How can a protein grip a surface crowded with glutamates and aspartates, whose charges are already well served by water, and interrupted by nonpolar side chains? That is the problem a nanobody faces at this site on the regulator of ribonuclease activity B domain-containing protein from Paracoccaceae.

Target sequence: MAHDFEAQRRETFDSFDEMKKAGATLPQTSVVEFYLLAESEEANWKACEKALHAKGYATERDAEEDTLIVTTKTALRISPEVLWEEERKVSEIGVAYDFLPDGWEFGFD

Starting nanobody: EVQLVESGGGVVQPGGSLRLSCAASGFKKSKAPAYWYRQAAGIERELIATINRRGGSFYVDSVKGRFTISRDNSENTMYLQMNSLRAEDTGLYYCARKDKGSSPELYWGQGTLVTVSS

All structures and binding outcomes here come from computation, not measurement. Numbering runs sequentially along each chain and follows no antibody scheme. CDR1, CDR2 and CDR3 are the binder's variable loops. Each trial starts from the best design so far and is compared with it, and only improvements carry forward.

Trial 1. K28R swaps the binder's Lys28, a CDR1 residue with no lasting target contact, for arginine. How does the variant compare with the starting design?

Prediction: It probably matches it. Arg28 only grazes the target's Glu65. The charge is preserved at the fringe of the interface, which likely explains why little changes.

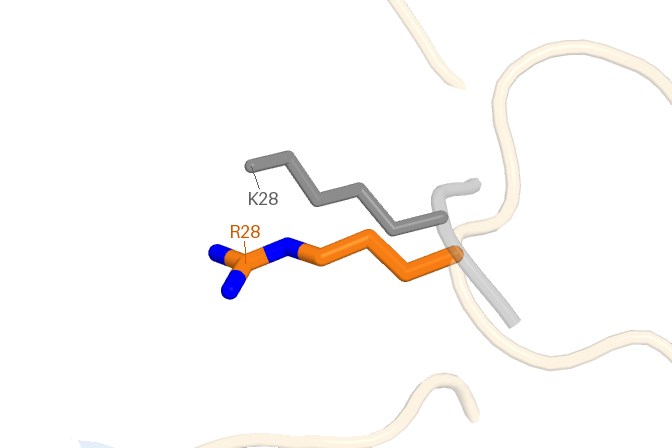
The K28R swap, with no target residue near enough to draw; close-ups show the old side chain in gray, the new in orange and target residues in blue. Here and below, any dashes link polar atoms that lie close in one sampled model; the discussion ignores those that don't recur across predictions.

Trial 2. In CDR1, Lys31 forms a salt bridge with the target's Asp62 and rests against its Glu65. Does K31D enhance affinity?

Prediction: No, affinity is expected to diminish. The variant has no reliable modelled pose, but reversing the charge plausibly turns attraction to these two acids into repulsion.

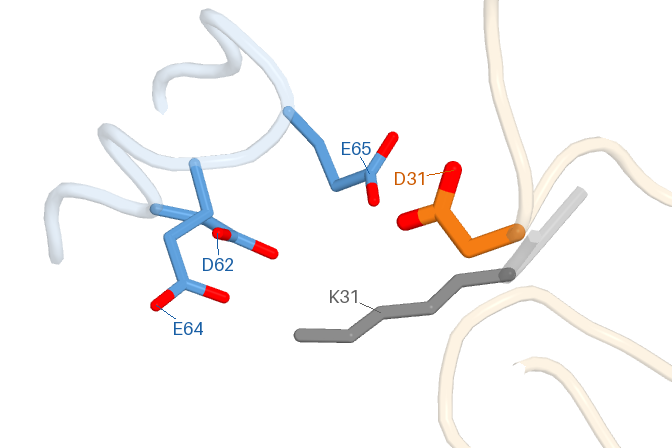
K31D beside target Asp62, Glu64 and Glu65.

Trial 3. Also in CDR1, Lys29 lies against target Glu65 and hydrogen-bonds to target Thr67, while the binder's Pro33 brushes target Glu105. Is binding worse or better with K29F and P33E together?

Prediction: Worse. The binder cannot be placed with confidence. Phenylalanine lacks lysine's hydrogen-bonding tip, and glutamate brings an acid near another acid, so either swap could be responsible.

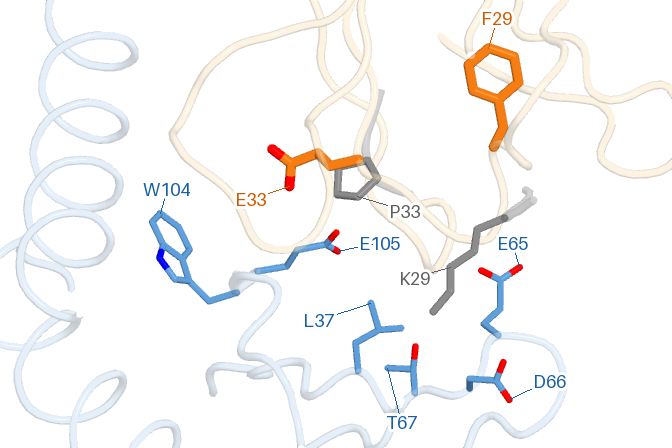
K29F and P33E laid onto the earlier pose, near target Glu65, Thr67 and Glu105.

Trial 4. Arg53 in CDR2 leans on the target's Tyr35 and uses its backbone to hydrogen-bond to target Glu105. Would R53V hurt binding?

Prediction: No, it likely has no real effect. In a shifted pose, Val53 meets the target's Tyr35 and Ile69, and its backbone bonds to target Glu33. The binder's own Tyr35 gains a hydrogen bond to target Glu105. Nonpolar packing and the new bonds seem to offset what is lost.

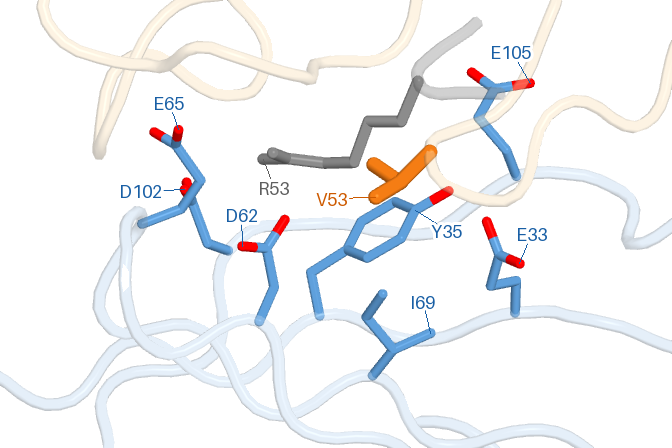
R53V among target Glu33, Tyr35, Ile69 and Glu105.

Trial 5. The neighbouring Arg54 forms salt bridges with the target's Glu33 and Glu60 and sits against its Phe108. What is the binding outcome of R54Q?

Prediction: Essentially unchanged binding. The pose shifts, and Gln54 touches and hydrogen-bonds to target Glu33. A neutral polar side chain can apparently stand in for the charged one here.

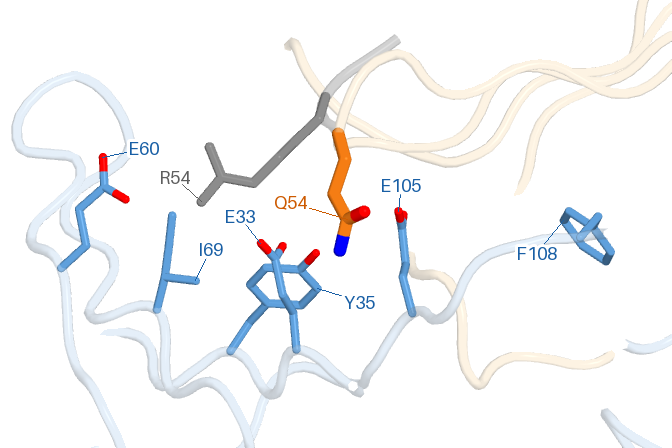
R54Q with target Glu33, Glu60 and Phe108.

Trial 6. Lys98 in CDR3 pairs its charge with Glu11 on a target helix. How does K98F compare with the best design so far, still the starting nanobody?

Prediction: It probably underperforms. No dependable pose emerges. A phenyl ring cannot form the salt bridge, which is the likeliest cost.

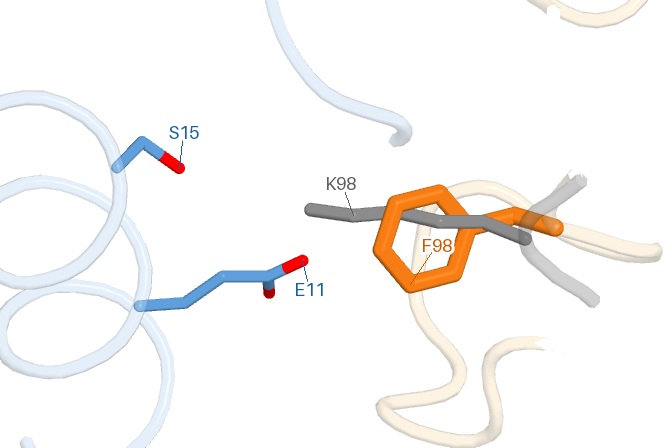
K98F laid onto the earlier pose, near target Glu11 and Ser15.

Trial 7. Further along CDR3, Pro104 rests on the same target Glu11. Does P104N enhance affinity?

Prediction: No, predicted affinity is comparable. Asn104 keeps that contact and hydrogen-bonds to the glutamate's backbone, while the binder's Lys100 gains a salt bridge to target Glu39. The contacts do not explain why these additions bring no benefit.

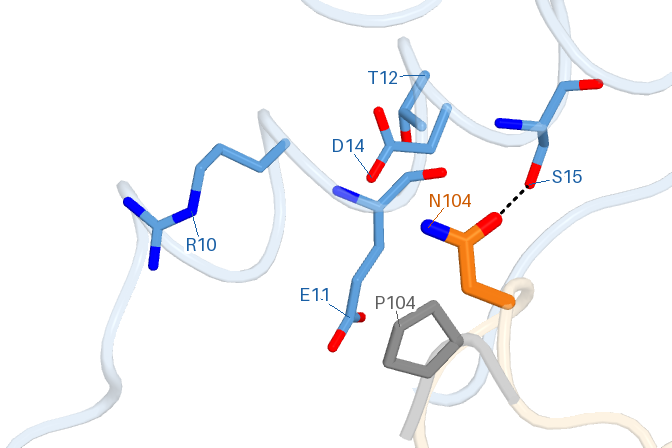
P104N near target Glu11, Asp14 and Ser15, with the old binder laid onto the new pose.

Trial 8. Asn52 in CDR2 sits against Glu105 on a target strand. Is binding worse or better with N52Y?

Prediction: Neither; it is about the same. The larger Tyr52 reaches target Phe108 as well, but the binder's Arg54 loses touch with that ring, and its Ser30 loses hydrogen bonds to target Glu65. Gains and losses may cancel.

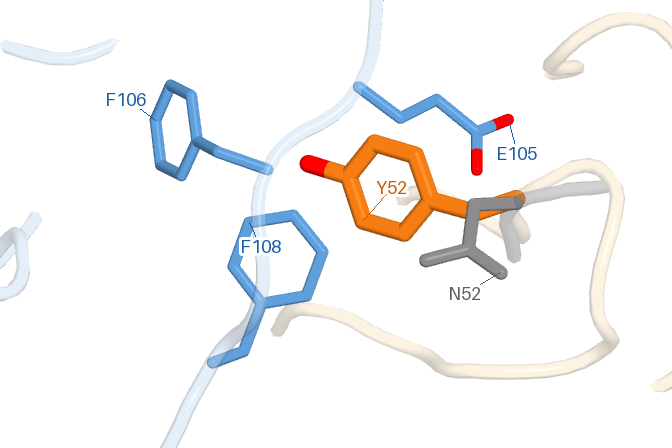
N52Y with target Glu105, Phe106 and Phe108.

Trial 9. Arg54 in CDR2 bridges the target's Glu33 and Glu60, and Lys100 in CDR3 lies on target Leu37. Would R54E with K100R hurt binding?

Prediction: Yes, the pair is predicted to hurt, and the pose is uncertain. Since glutamine is tolerated at binder position 54, repulsion between glutamates is a likelier cause than the missing salt bridges alone, though this trial cannot separate the swaps.

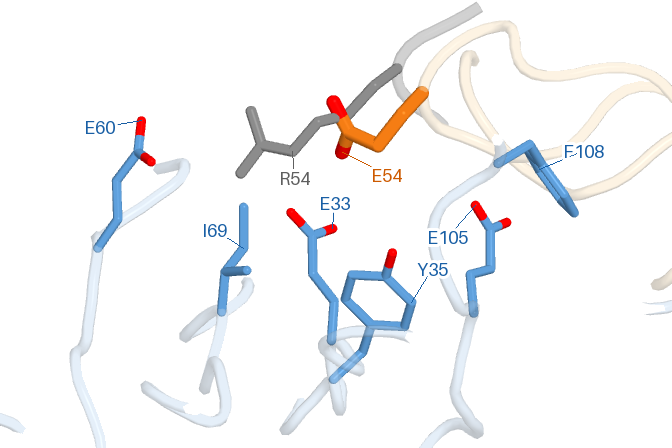
R54E with target Glu33, Glu60 and Phe108.

Trial 10. K98Y replaces the CDR3 lysine that pairs with target Glu11, this time with a ring bearing a hydroxyl. What is the binding outcome?

Prediction: Impaired binding, with no trustworthy pose. Both aromatic replacements fall short, suggesting that this position needs lysine's charge or its slender shape, and that a hydroxyl is no substitute.

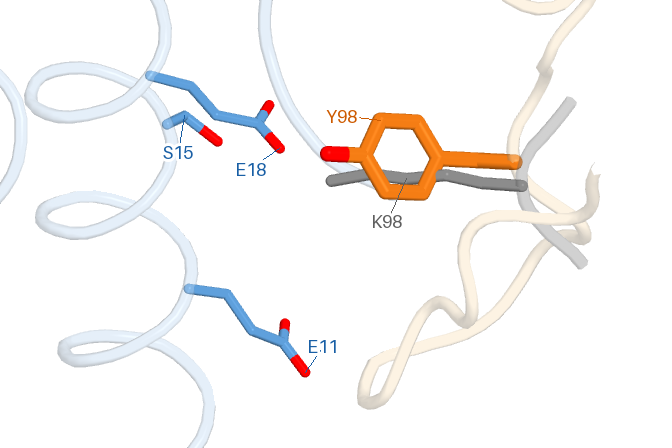
K98Y near target Glu11, Ser15 and Glu18.

Trial 11. Ala34 in CDR1 makes no persistent contact with the target. How does A34M compare with the best design so far?

Prediction: It probably outperforms it by a wide margin, and A34M carries forward. Met34 has no steady contact either, but the pose shifts. The binder's Asn52 now hydrogen-bonds to the backbone of target Phe106 and Gly107, and framework Leu47 meets target Ala24, while framework contacts with target Glu18 and Ala22 are lost. The effect appears indirect, perhaps because the longer side chain repacks the binder beneath its loops.

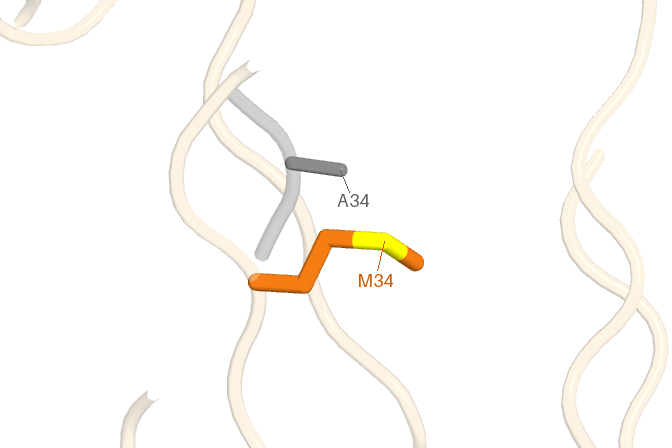
A34M, with no target residue close enough to draw.

Trial 12. In the Met34 design, Lys28 in CDR1 skims target Glu65, and Ser103 in CDR3 lightly touches target Glu11 and Ser15. Do K28T and S103D together enhance affinity?

Prediction: No, predicted affinity is diminished. Thr28 has no stable contact, Asp103 just reaches target Glu11, and the shifted binder loses its Lys98 hydrogen bond to target Ser15. Both swaps make the binder more negative, which probably suits this acidic surface poorly.

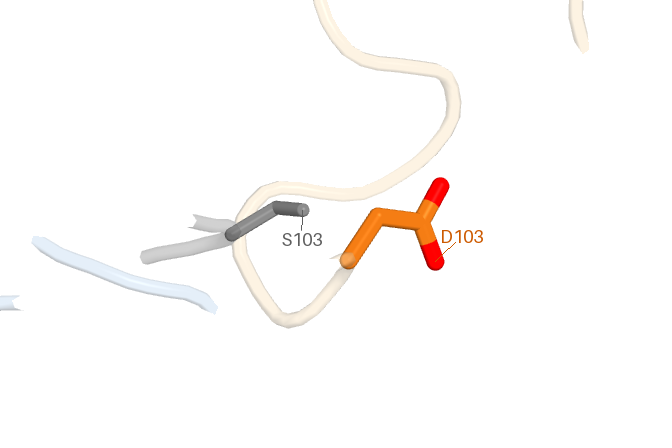
S103D, with the old binder laid onto the new pose and no target residue near enough to draw.

Trial 13. Ser57 in CDR2 has no regular target partner, and Ser103 in CDR3 only skims target Glu11 and Ser15. Is binding worse or better with S57T and S103P?

Prediction: Worse. Thr57 finds no partner, and Pro103 settles on target Ala7. The pose moves, breaking a salt bridge between binder Lys29 and target Asp102. Proline may constrain CDR3 unfavorably, but neither swap is tested alone.

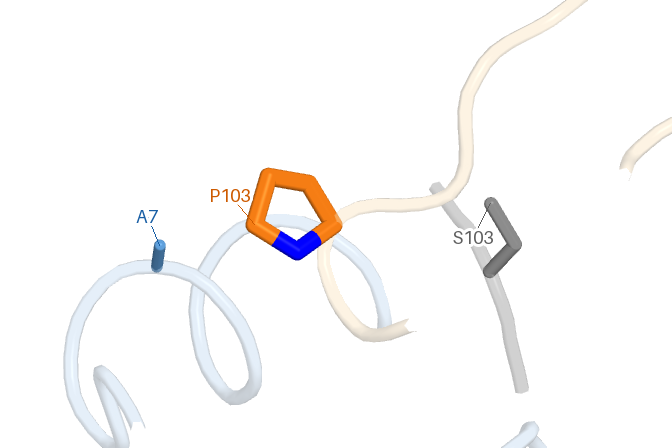
S103P near target Ala7, with the old binder laid onto the new pose.

Trial 14. Pro33 in CDR1 now packs against the target's Glu105. Would P33I hurt binding?

Prediction: Yes, it is predicted to hurt badly. Ile33 scarcely reaches that glutamate, and the binder's Ser102 loses contact with target Ser15 and Gly103. Proline's compact ring may maintain a loop shape that branched isoleucine cannot.

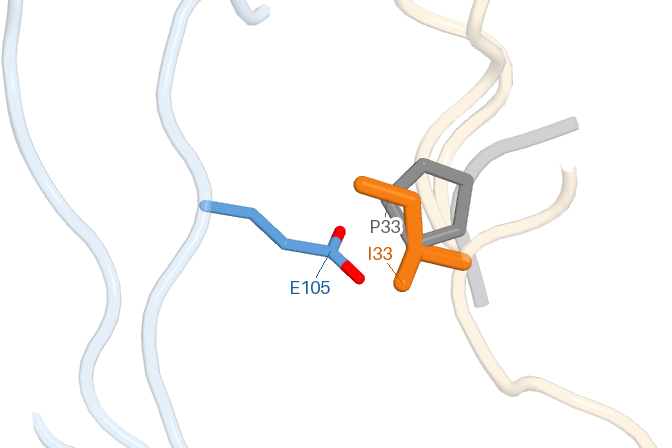
P33I beside target Glu105.

Trial 15. Pro104 in CDR3 now lies across the target's Asp14, Ser15 and Glu18. What is the binding outcome of P104G?

Prediction: Severely impaired binding. Gly104 holds no steady contact, and other pairings rearrange, with binder Arg53 trading its salt bridge to target Glu105 for one to target Asp62. In this sequence context, nothing seems to make up for the ring's lost packing and stiffness.

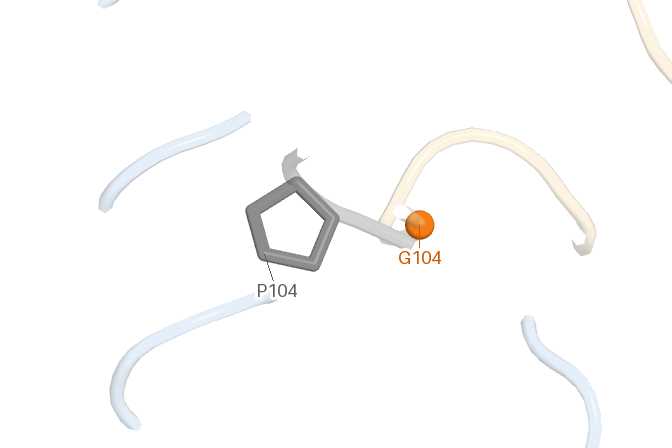
P104G, with the old binder laid onto the new pose and no target residue near enough to draw.

Trial 16. Lys29 in CDR1 forms a salt bridge with the target's Asp102. How does K29I compare with the best design so far?

Prediction: It probably underperforms. Ile29 finds no lasting partner, the pose shifts, and binder Ser30 loses its hydrogen bonds to target Glu65. Lysine's reach and polar tip likely help hold this loop against the target.

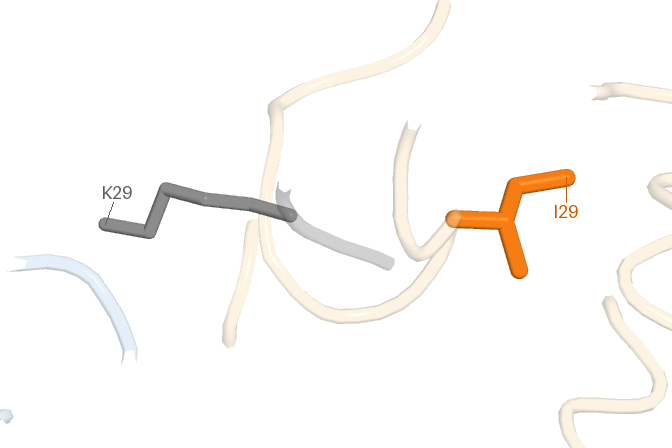
K29I, with the old binder laid onto the new pose and no target residue close enough to draw.

Trial 17. In CDR3, Lys100 pairs with target Glu11 and leans on target Asp102, while the binder's Pro104 covers target Asp14, Ser15 and Glu18. Do K100R and P104G together enhance affinity?

Prediction: Yes, predicted affinity is enhanced, and both swaps join A34M. In a new pose, Arg100 lies against target Leu100, and the Gly104 backbone hydrogen-bonds to target Glu11. Binder Lys29 leaves the target's Asp102 for its Leu37 and Glu65. Because P104G alone fares far worse, arginine makes the difference in this background, perhaps by supporting a loop shape that flexible glycine permits. K100R alone is untested.

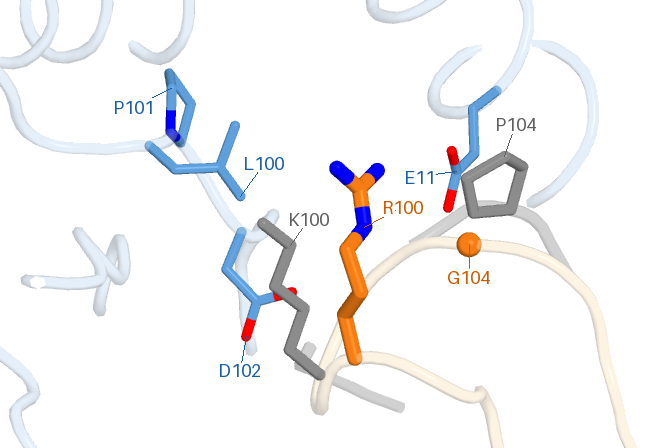
K100R and P104G near target Glu11, Leu100 and Asp102, with the old binder laid onto the new pose.

Trial 18. In CDR2, Arg53 rests on target Tyr35 and forms a salt bridge with target Glu105, while Arg54 bridges target Glu33 and Glu60. Is binding worse or better with R53W and R54K?

Prediction: Far worse. Trp53 hydrogen-bonds to target Tyr35 but has no charge to pair, and Lys54 keeps the bridge to target Glu33 only. Binder Lys98 also loses its bridge to target Glu11. Losing these charge pairs together while adding a bulky ring may explain the drop, though neither swap can be blamed alone.

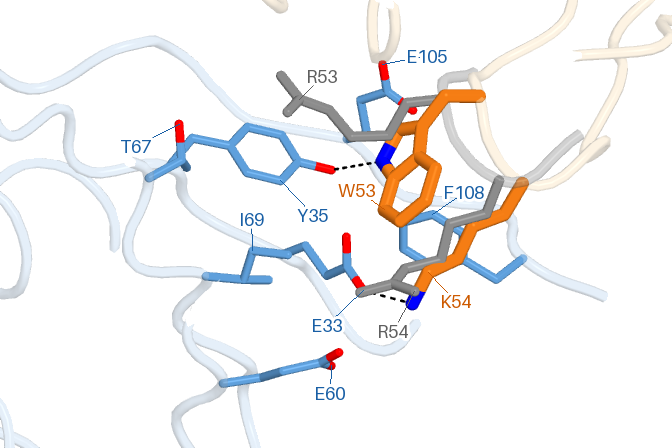
R53W and R54K among target Glu33, Tyr35, Glu60 and Glu105.

Trial 19. Phe58 in CDR2 lies against the target's Leu26, Pro27, Phe106 and Gly107. Would F58L hurt binding?

Prediction: No, it should actually help, and the swap is kept. Leu58 stays on the target's Leu26 and reaches its Met19. The smaller, branched side chain may fit this nonpolar patch more closely than a flat ring does.

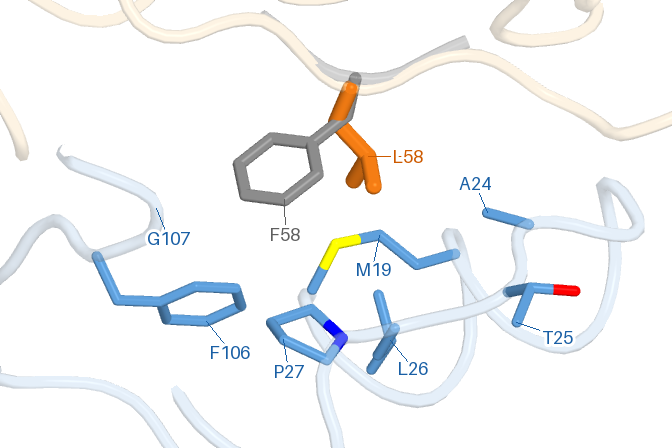
F58L with target Met19, Leu26, Pro27 and Phe106.

The best design overall combines A34M, F58L, K100R and P104G. It is predicted to bind far better than the start, and its interface is modelled with confidence.

Final nanobody: EVQLVESGGGVVQPGGSLRLSCAASGFKKSKAPMYWYRQAAGIERELIATINRRGGSLYVDSVKGRFTISRDNSENTMYLQMNSLRAEDTGLYYCARKDRGSSGELYWGQGTLVTVSS

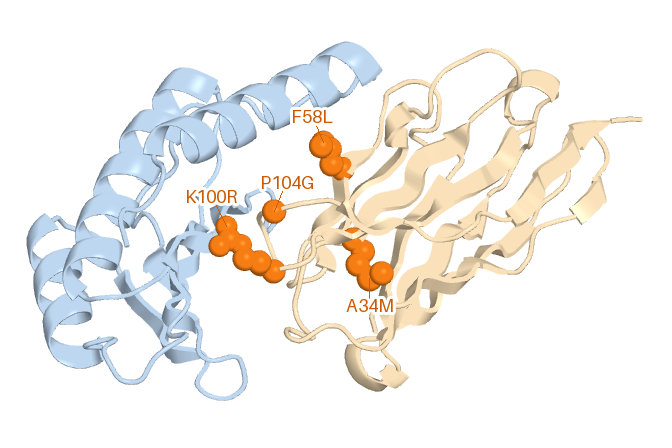
The whole final complex, with the target pale blue, the binder pale orange and side chains that differ from the start as orange spheres.

The predictions favor a binder that meets this target's acids with long, positive side chains: Lys31 for target Asp62, Lys98 for target Glu11, Arg53 for target Glu105, and Arg54 for target Glu33 and Glu60. In the starting design, Val53 or Gln54 serves about equally well. The binder's Lys29 and Ser30 add hydrogen bonds to target Glu65, and its Ser102 and Ser103 bond to target Asp102. The nonpolar patch at target Met19 and Leu26 prefers leucine to phenylalanine at binder position 58.

The predictions also favor binder residues that probably set loop shape: proline at 33, methionine at 34, and glycine at 104 when arginine occupies 100. They disfavor that glycine alone, aromatic rings at 98, nonpolar residues at 29, and tryptophan at 53 combined with lysine at 54. They also argue against adding acids to the binder's loops, since every variant that does so, alone or with another swap, is predicted to bind worse.